# Side-chain replacements in a minibinder against a phage tail assembly chaperone

The target is a phage tail assembly chaperone from Methylobacterium.

Target sequence: MATEKKIGSVVYRCDKLPAEDGLKLYLRMNTVFAGDAMMIGTIASDDPVAHARTAFLQGSMGQTLDADAVASLIKEAVGLCRVGSDPAILGVKPQTMEEAIDVAWYALGVQFRDFIVAGLAKA

Starting binder sequence: QSLEEIFRRVEEYLRRFPDAPYADFLRKLLENAKEAVETIKSPSVDAFVKEVLEQFLAKAEAAQ

All structures and outcomes here come from computation, and none from experiment.

## 1. L29W + F56H

The starting binder is the first baseline. Its L29, in helix 2, touches target A37 and M38, while its F56, in helix 3, lies against target G41 and A44. L29W + F56H makes predicted binding much weaker.

The mutant has no reliable modelled placement on the target. Tryptophan may be too bulky at 29, or histidine too polar at 56, but the pair doesn't separate those possibilities.

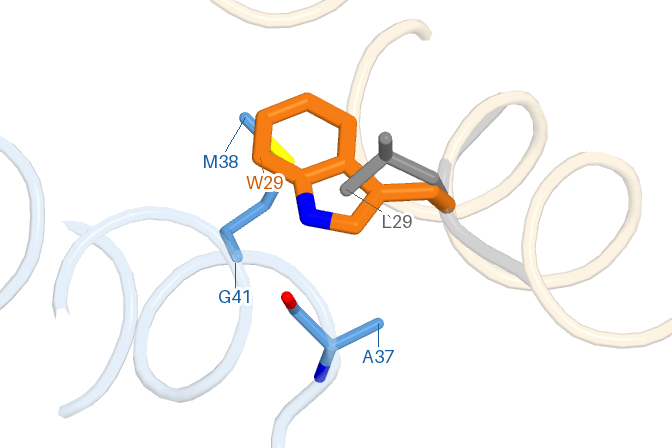
L29W laid onto the baseline pose near target A37, M38 and G41, with the old side chain gray, the new one orange and target residues blue. In every panel, a dashed line is a polar contact in that particular model; the text goes by what most predictions agree on, which may be fewer bonds.

## 2. F25L

Binder F25, in helix 2, rests against target A37, G41 and L120. F25L is expected to lower affinity for the target.

The new contacts are uncertain. Leucine is still hydrophobic, so shape is the likely issue: alanine and glycine leave a shallow surface that a flat ring can cover better than a branched chain.

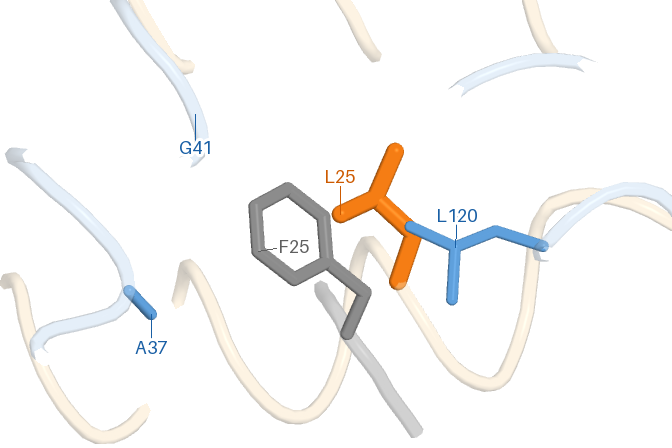
F25L beside target A37, G41 and L120.

## 3. F25A + Q55P

This mutant removes the same ring and also replaces binder Q55, a helix 3 residue that hydrogen-bonds to the backbone of target D46. Bottom line on F25A + Q55P: much poorer predicted binding.

No dependable complex emerges. Alanine probably leaves the ring's patch uncovered, and proline tends to disrupt a helix because it lacks a backbone NH. Either could account for the loss.

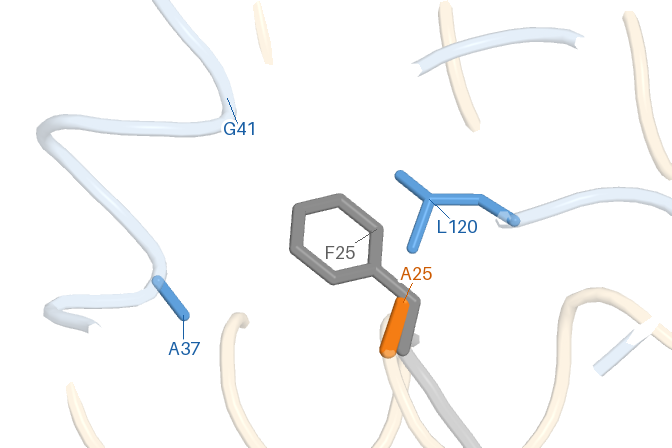
F25A superimposed on the baseline pose, with target A37, G41 and L120.

## 4. Y22S

Binder Y22 sits in the loop before helix 2, touching target L120 and A121 and sharing a backbone-to-backbone hydrogen bond with L120. Introduce Y22S and what you get is a predicted decline in binding.

How the mutant sits is unresolved. Serine could in principle make the same backbone bond, so the loss likely comes from removing the ring's nonpolar surface.

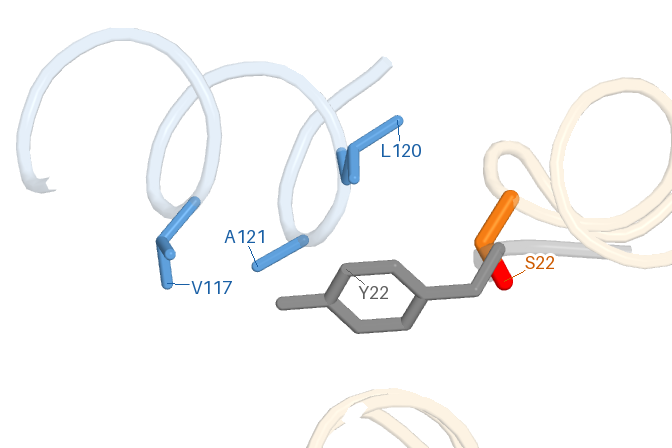
Y22S next to target V117, L120 and A121.

## 5. Y22H + E51Q

Here the binder's loop tyrosine changes along with its E51, in helix 3, which touches and hydrogen-bonds to target H51. Y22H + E51Q makes modelled binding far weaker.

There is no trustworthy geometry to inspect. Histidine offers a smaller, more polar ring, and glutamine lacks the charge that may strengthen the bond to target H51. Their separate costs are unknown.

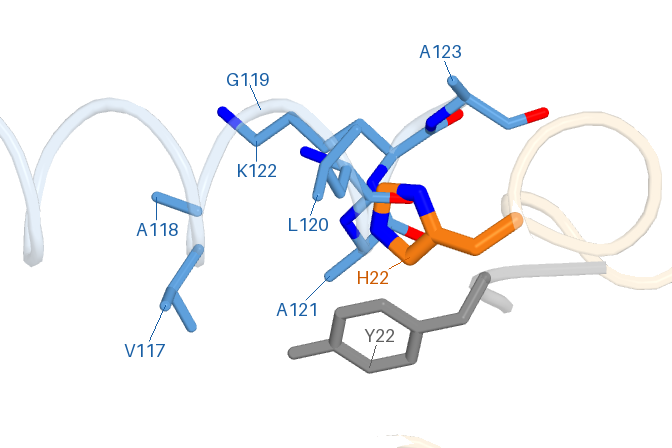
Y22H laid onto the baseline pose, alongside target residues V117 through A123.

## 6. L29K + F56L

Binder L29 again gives up its place against target A37 and M38, and binder F56 its place against target G41 and A44. L29K + F56L is expected to reduce affinity.

The model can't place this mutant with confidence. Lysine would bring a charge to a nonpolar contact, and leucine would cover less surface than phenylalanine, so both are plausible contributors.

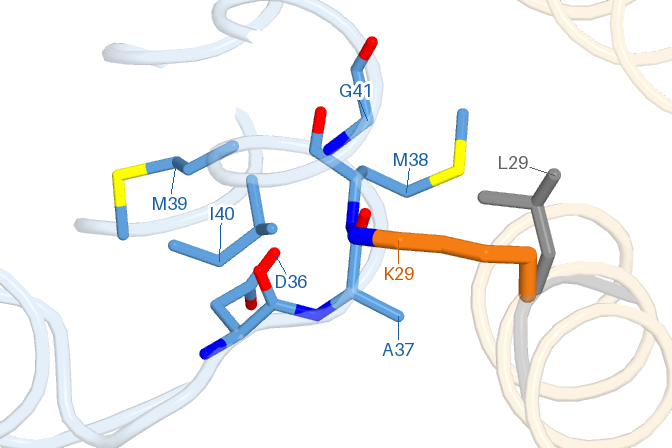
L29K overlaid on the baseline pose, near target residues D36 through G41.

## 7. V49A

Binder V49, in helix 3, contacts target M38. Bottom line on V49A: predicted binding is essentially unaffected, and the baseline keeps valine.

Alanine only grazes that methionine. The lost contact is probably cheap because binder L29, N32 and F48 also surround it in the baseline.

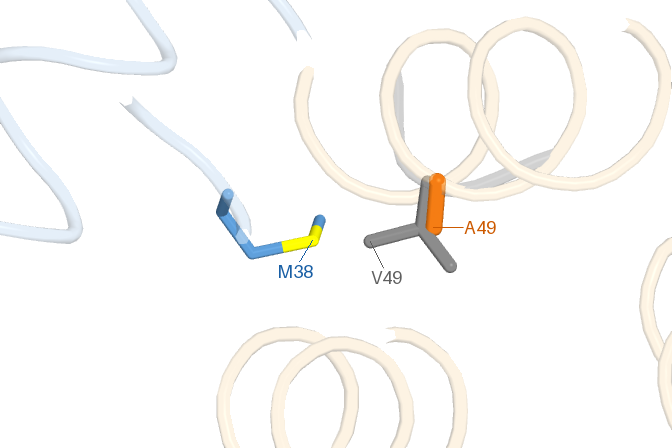
V49A beside target M38.

## 8. A33L + E51N

Binder A33, in helix 2, just brushes target M38, and binder E51 is the hydrogen-bond partner of target H51. Introduce A33L + E51N and you get a steep decline in computed binding.

The bound arrangement is uncertain. Leucine may crowd a spot suited to alanine, while asparagine is neutral and may be too short to reach the histidine. Neither replacement is tested alone.

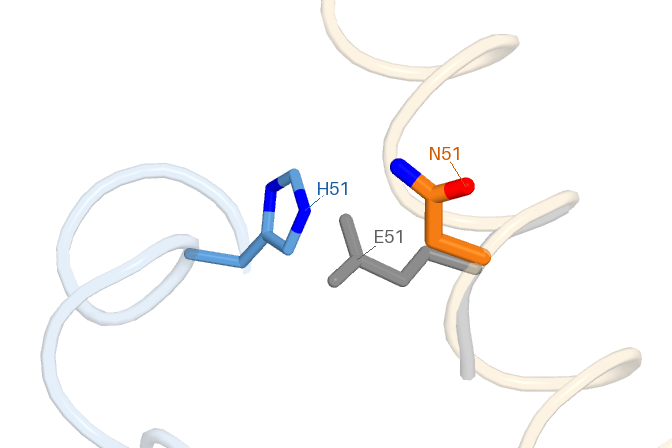
E51N laid onto the baseline pose, opposite target H51.

## 9. F25L + V49M

The binder ring over target A37, G41 and L120 becomes leucine again, and binder V49, next to target M38, becomes methionine. F25L + V49M makes predicted binding much weaker.

No credible contacts can be assigned. The drop is larger than for F25L alone, which suggests methionine adds a cost in this combination. Position 49 may tolerate shrinking more readily than lengthening.

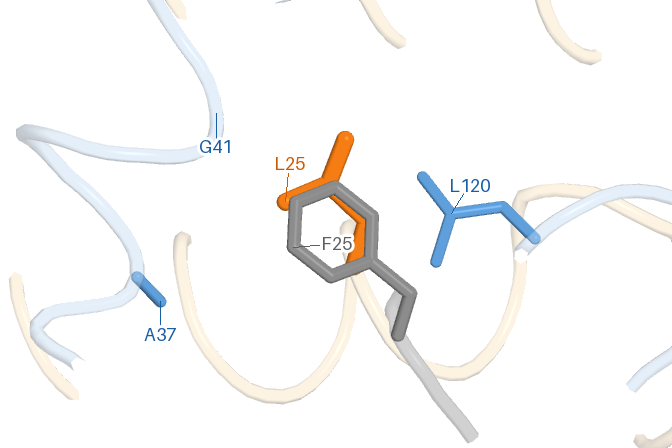
F25L from the double mutant, with target A37, G41 and L120.

## 10. Y22N

Binder Y22, which leans on target L120 and A121, is exchanged for a short amide. Y22N is expected to lower affinity for the target.

The prediction doesn't settle on a binding mode. As with serine, a small polar group seems a poor substitute for a ring beside these nonpolar residues.

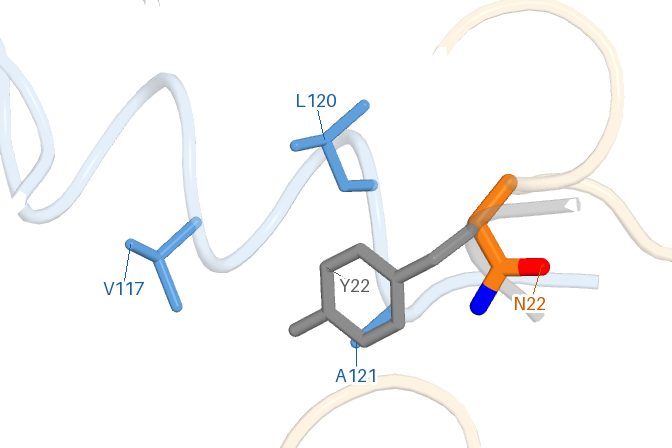
Y22N near target V117, L120 and A121.

## 11. F56V

Binder F56, which covers target G41 and A44, now changes on its own. Bottom line on F56V: far poorer predicted binding.

The complex is too uncertain to read. Such small target residues leave the binder to supply the bulk, and valine probably can't span the gap. Its beta branching is also less favorable in a helix.

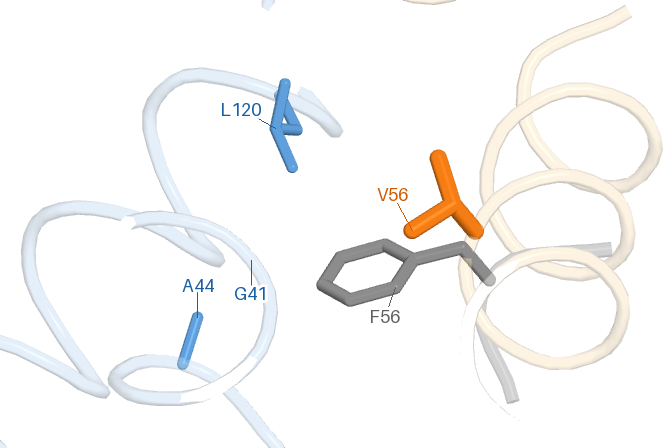
F56V facing target G41, A44 and L120.

## 12. Y22Q

A longer amide takes the place of binder Y22 at target L120 and A121. Introduce Y22Q and the computed result is a decline in binding.

Again there is no reliable placement. Serine, asparagine and glutamine all fall short, so extra reach apparently doesn't make up for missing aromatic surface.

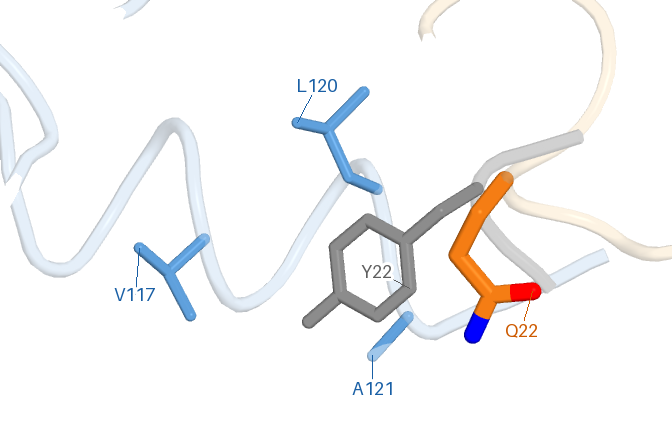
Y22Q alongside target V117, L120 and A121.

## 13. F25Y

This replacement adds a hydroxyl to binder F25, the ring against target A37, G41 and L120. F25Y makes modelled binding much weaker.

With no dependable structure, the reason is a guess: the hydroxyl may clash in a snug site or be buried without a hydrogen-bond partner. Taken with F25L, this suggests the site needs both the ring's shape and its nonpolar tip.

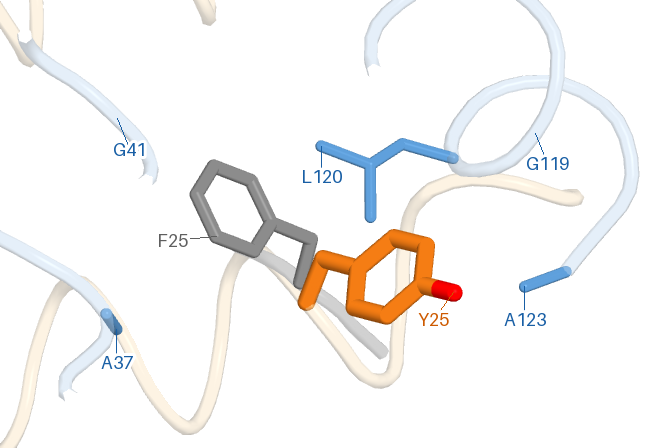
F25Y superimposed on the baseline pose, among target A37, G41, G119, L120 and A123.

## 14. F56W

Binder F56, over target G41 and A44, is swapped for a larger aromatic. F56W is expected to raise affinity for the target greatly, and this mutant becomes the baseline.

Tryptophan keeps both contacts, reaches target L120 and hydrogen-bonds to the backbone of target G41. Glycine leaves its backbone accessible, so the indole probably gains by covering more surface while donating a bond from its NH. That fits the loss with the much smaller valine.

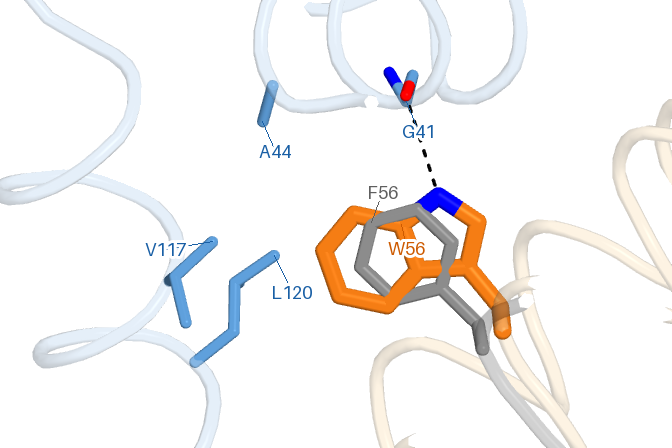
F56W with target G41, A44, V117 and L120.

## 15. Y22F + Q55E

In the new baseline, binder Y22 touches target V117, L120 and A121 and hydrogen-bonds to the backbones of V117 and L120. Binder Q55 touches target S45 and D46 and bonds to the D46 backbone. Bottom line on Y22F + Q55E: improved predicted binding, so both join F56W in the baseline.

Binder F22 loses the bond to target V117 but keeps the other contacts, suggesting the ring matters more than the hydroxyl. Binder E55 retains its backbone partner, though it puts a negative charge near the target's acidic D46. These contacts don't explain the gain, and neither replacement can take sole credit.

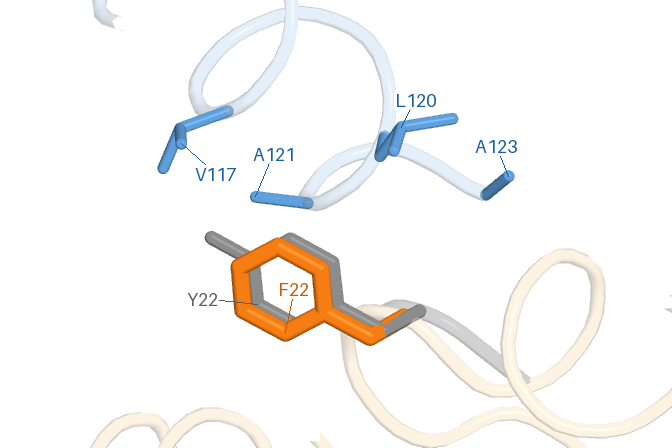
Y22F beside target V117, L120, A121 and A123.

## 16. N32Q

Binder N32, in helix 2, hydrogen-bonds to target D36 and touches target A37 and M38. Introduce N32Q and you get no real shift in predicted binding, so the baseline stays.

Glutamine keeps those contacts and adds hydrogen bonds to target Q58 and the target A37 backbone, while binder P21 loses touch with target A121. Extra hydrogen bonds may gain little when they replace bonds to water and restrain a flexible side chain.

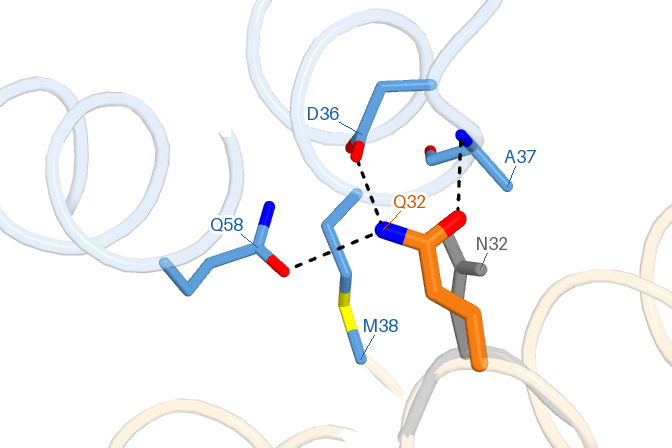
N32Q among target D36, A37, M38 and Q58.

## 17. N32Q + V52L

The same replacement of binder N32, beside target D36, A37 and M38, is paired with one at binder V52, which touches target M38 from helix 3. N32Q + V52L makes predicted binding stronger, and both are carried forward.

Binder Q32 now touches target A37 and bonds to its backbone, and binder L52 still meets target M38. Elsewhere, binder F48 loses contact with target T42. Since N32Q alone is neutral, the gain likely comes from V52L, by itself or together with glutamine. Leucine may fit the methionine better or stabilize the helix, though the contacts don't establish either.

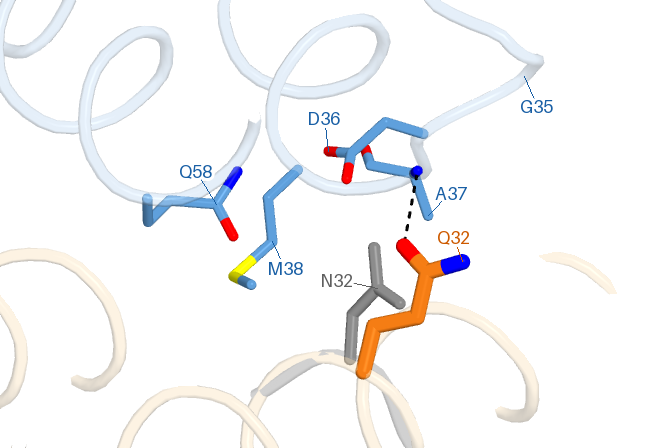
N32Q from the double mutant, with target G35, D36, A37, M38 and Q58.

## 18. F17Y + V45M

Binder F17, in a loop, has no consistent target contact, and binder V45, in helix 3, only skims target T54. F17Y + V45M is expected to leave affinity about where it is, and neither is kept.

Binder Y17 stays out of the interface. Binder M45 settles against target T54 and Q58, and binder Q32 and A36 pick up target M38. The added contacts bring no clear benefit, perhaps because ordering a flexible methionine offsets them.

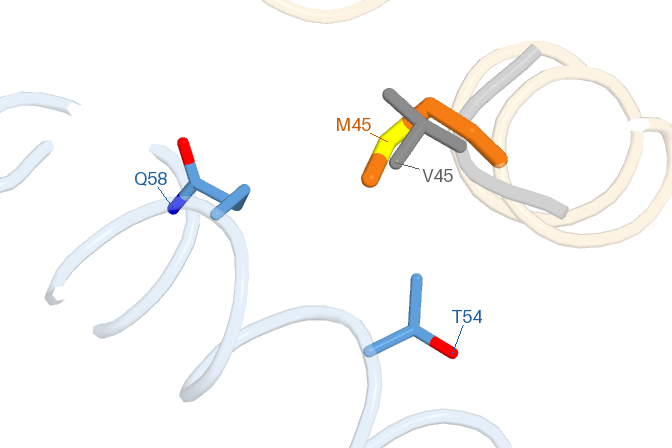
V45M next to target T54 and Q58.

## 19. T39R + S44E

Binder T39, in helix 2, makes no lasting contact with the target, while binder S44, in helix 3, just reaches target T54. Bottom line on T39R + S44E: computed binding is about the same, and the baseline stands.

Binder R39 brushes target Q58, M61 and G62, and binder E44 only grazes target T54. Both charges probably remain mostly in water at the rim.

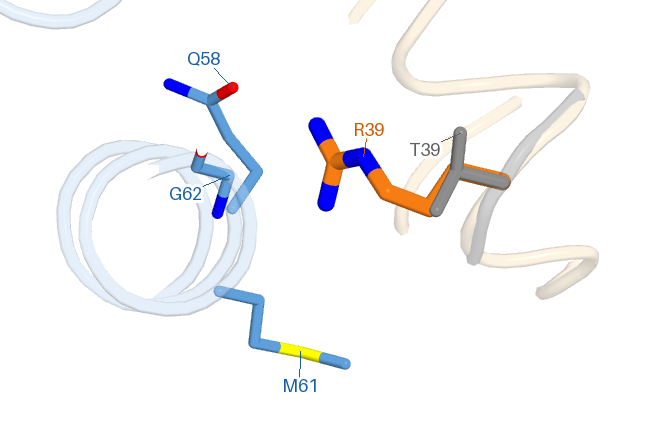
T39R near target Q58, M61 and G62.

## The final design and what the predictions favor

The best design is mutant 17, which carries Y22F + N32Q + V52L + Q55E + F56W and is predicted to bind far more strongly than the starting binder.

Final sequence: QSLEEIFRRVEEYLRRFPDAPFADFLRKLLEQAKEAVETIKSPSVDAFVKELLEEWLAKAEAAQ

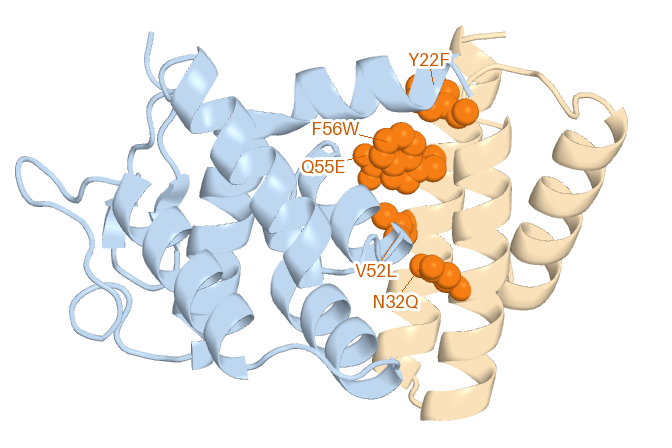
The whole final complex, with the target pale blue, the binder pale orange and side chains that differ from the start as orange spheres.

Above all, the predictions favor aromatic rings over the target's nonpolar surface of A37, G41, A44, V117, L120 and A121. Binder position 56 does best with tryptophan, which combines broad coverage with a hydrogen bond to the target backbone. Position 25 prefers phenylalanine to both leucine and tyrosine, and position 22 suits phenylalanine or tyrosine.

Target M38 is met by hydrophobic side chains from binder L29, F48 and L52. F48 also reaches target H51, T54, A55 and Q58, although no mutant tests it. Among the modelled polar contacts, binder E51 bonds to target H51, and binder Q32 and E55 bond to the backbones of target A37 and D46, respectively. Binder K59, also untested, forms a salt bridge with target D46.

The predictions argue against small or amide-bearing polar residues at binder position 22, a hydroxyl or a lost ring at 25, and valine at 56. Tryptophan or lysine at 29, leucine at 33, methionine at 49, a neutral amide at 51 and proline at 55 are suspect too, but appear only in paired replacements. The changes tried at 17, 39, 44 and 45 do little for predicted affinity, so the fit of the central side chains deserves attention first.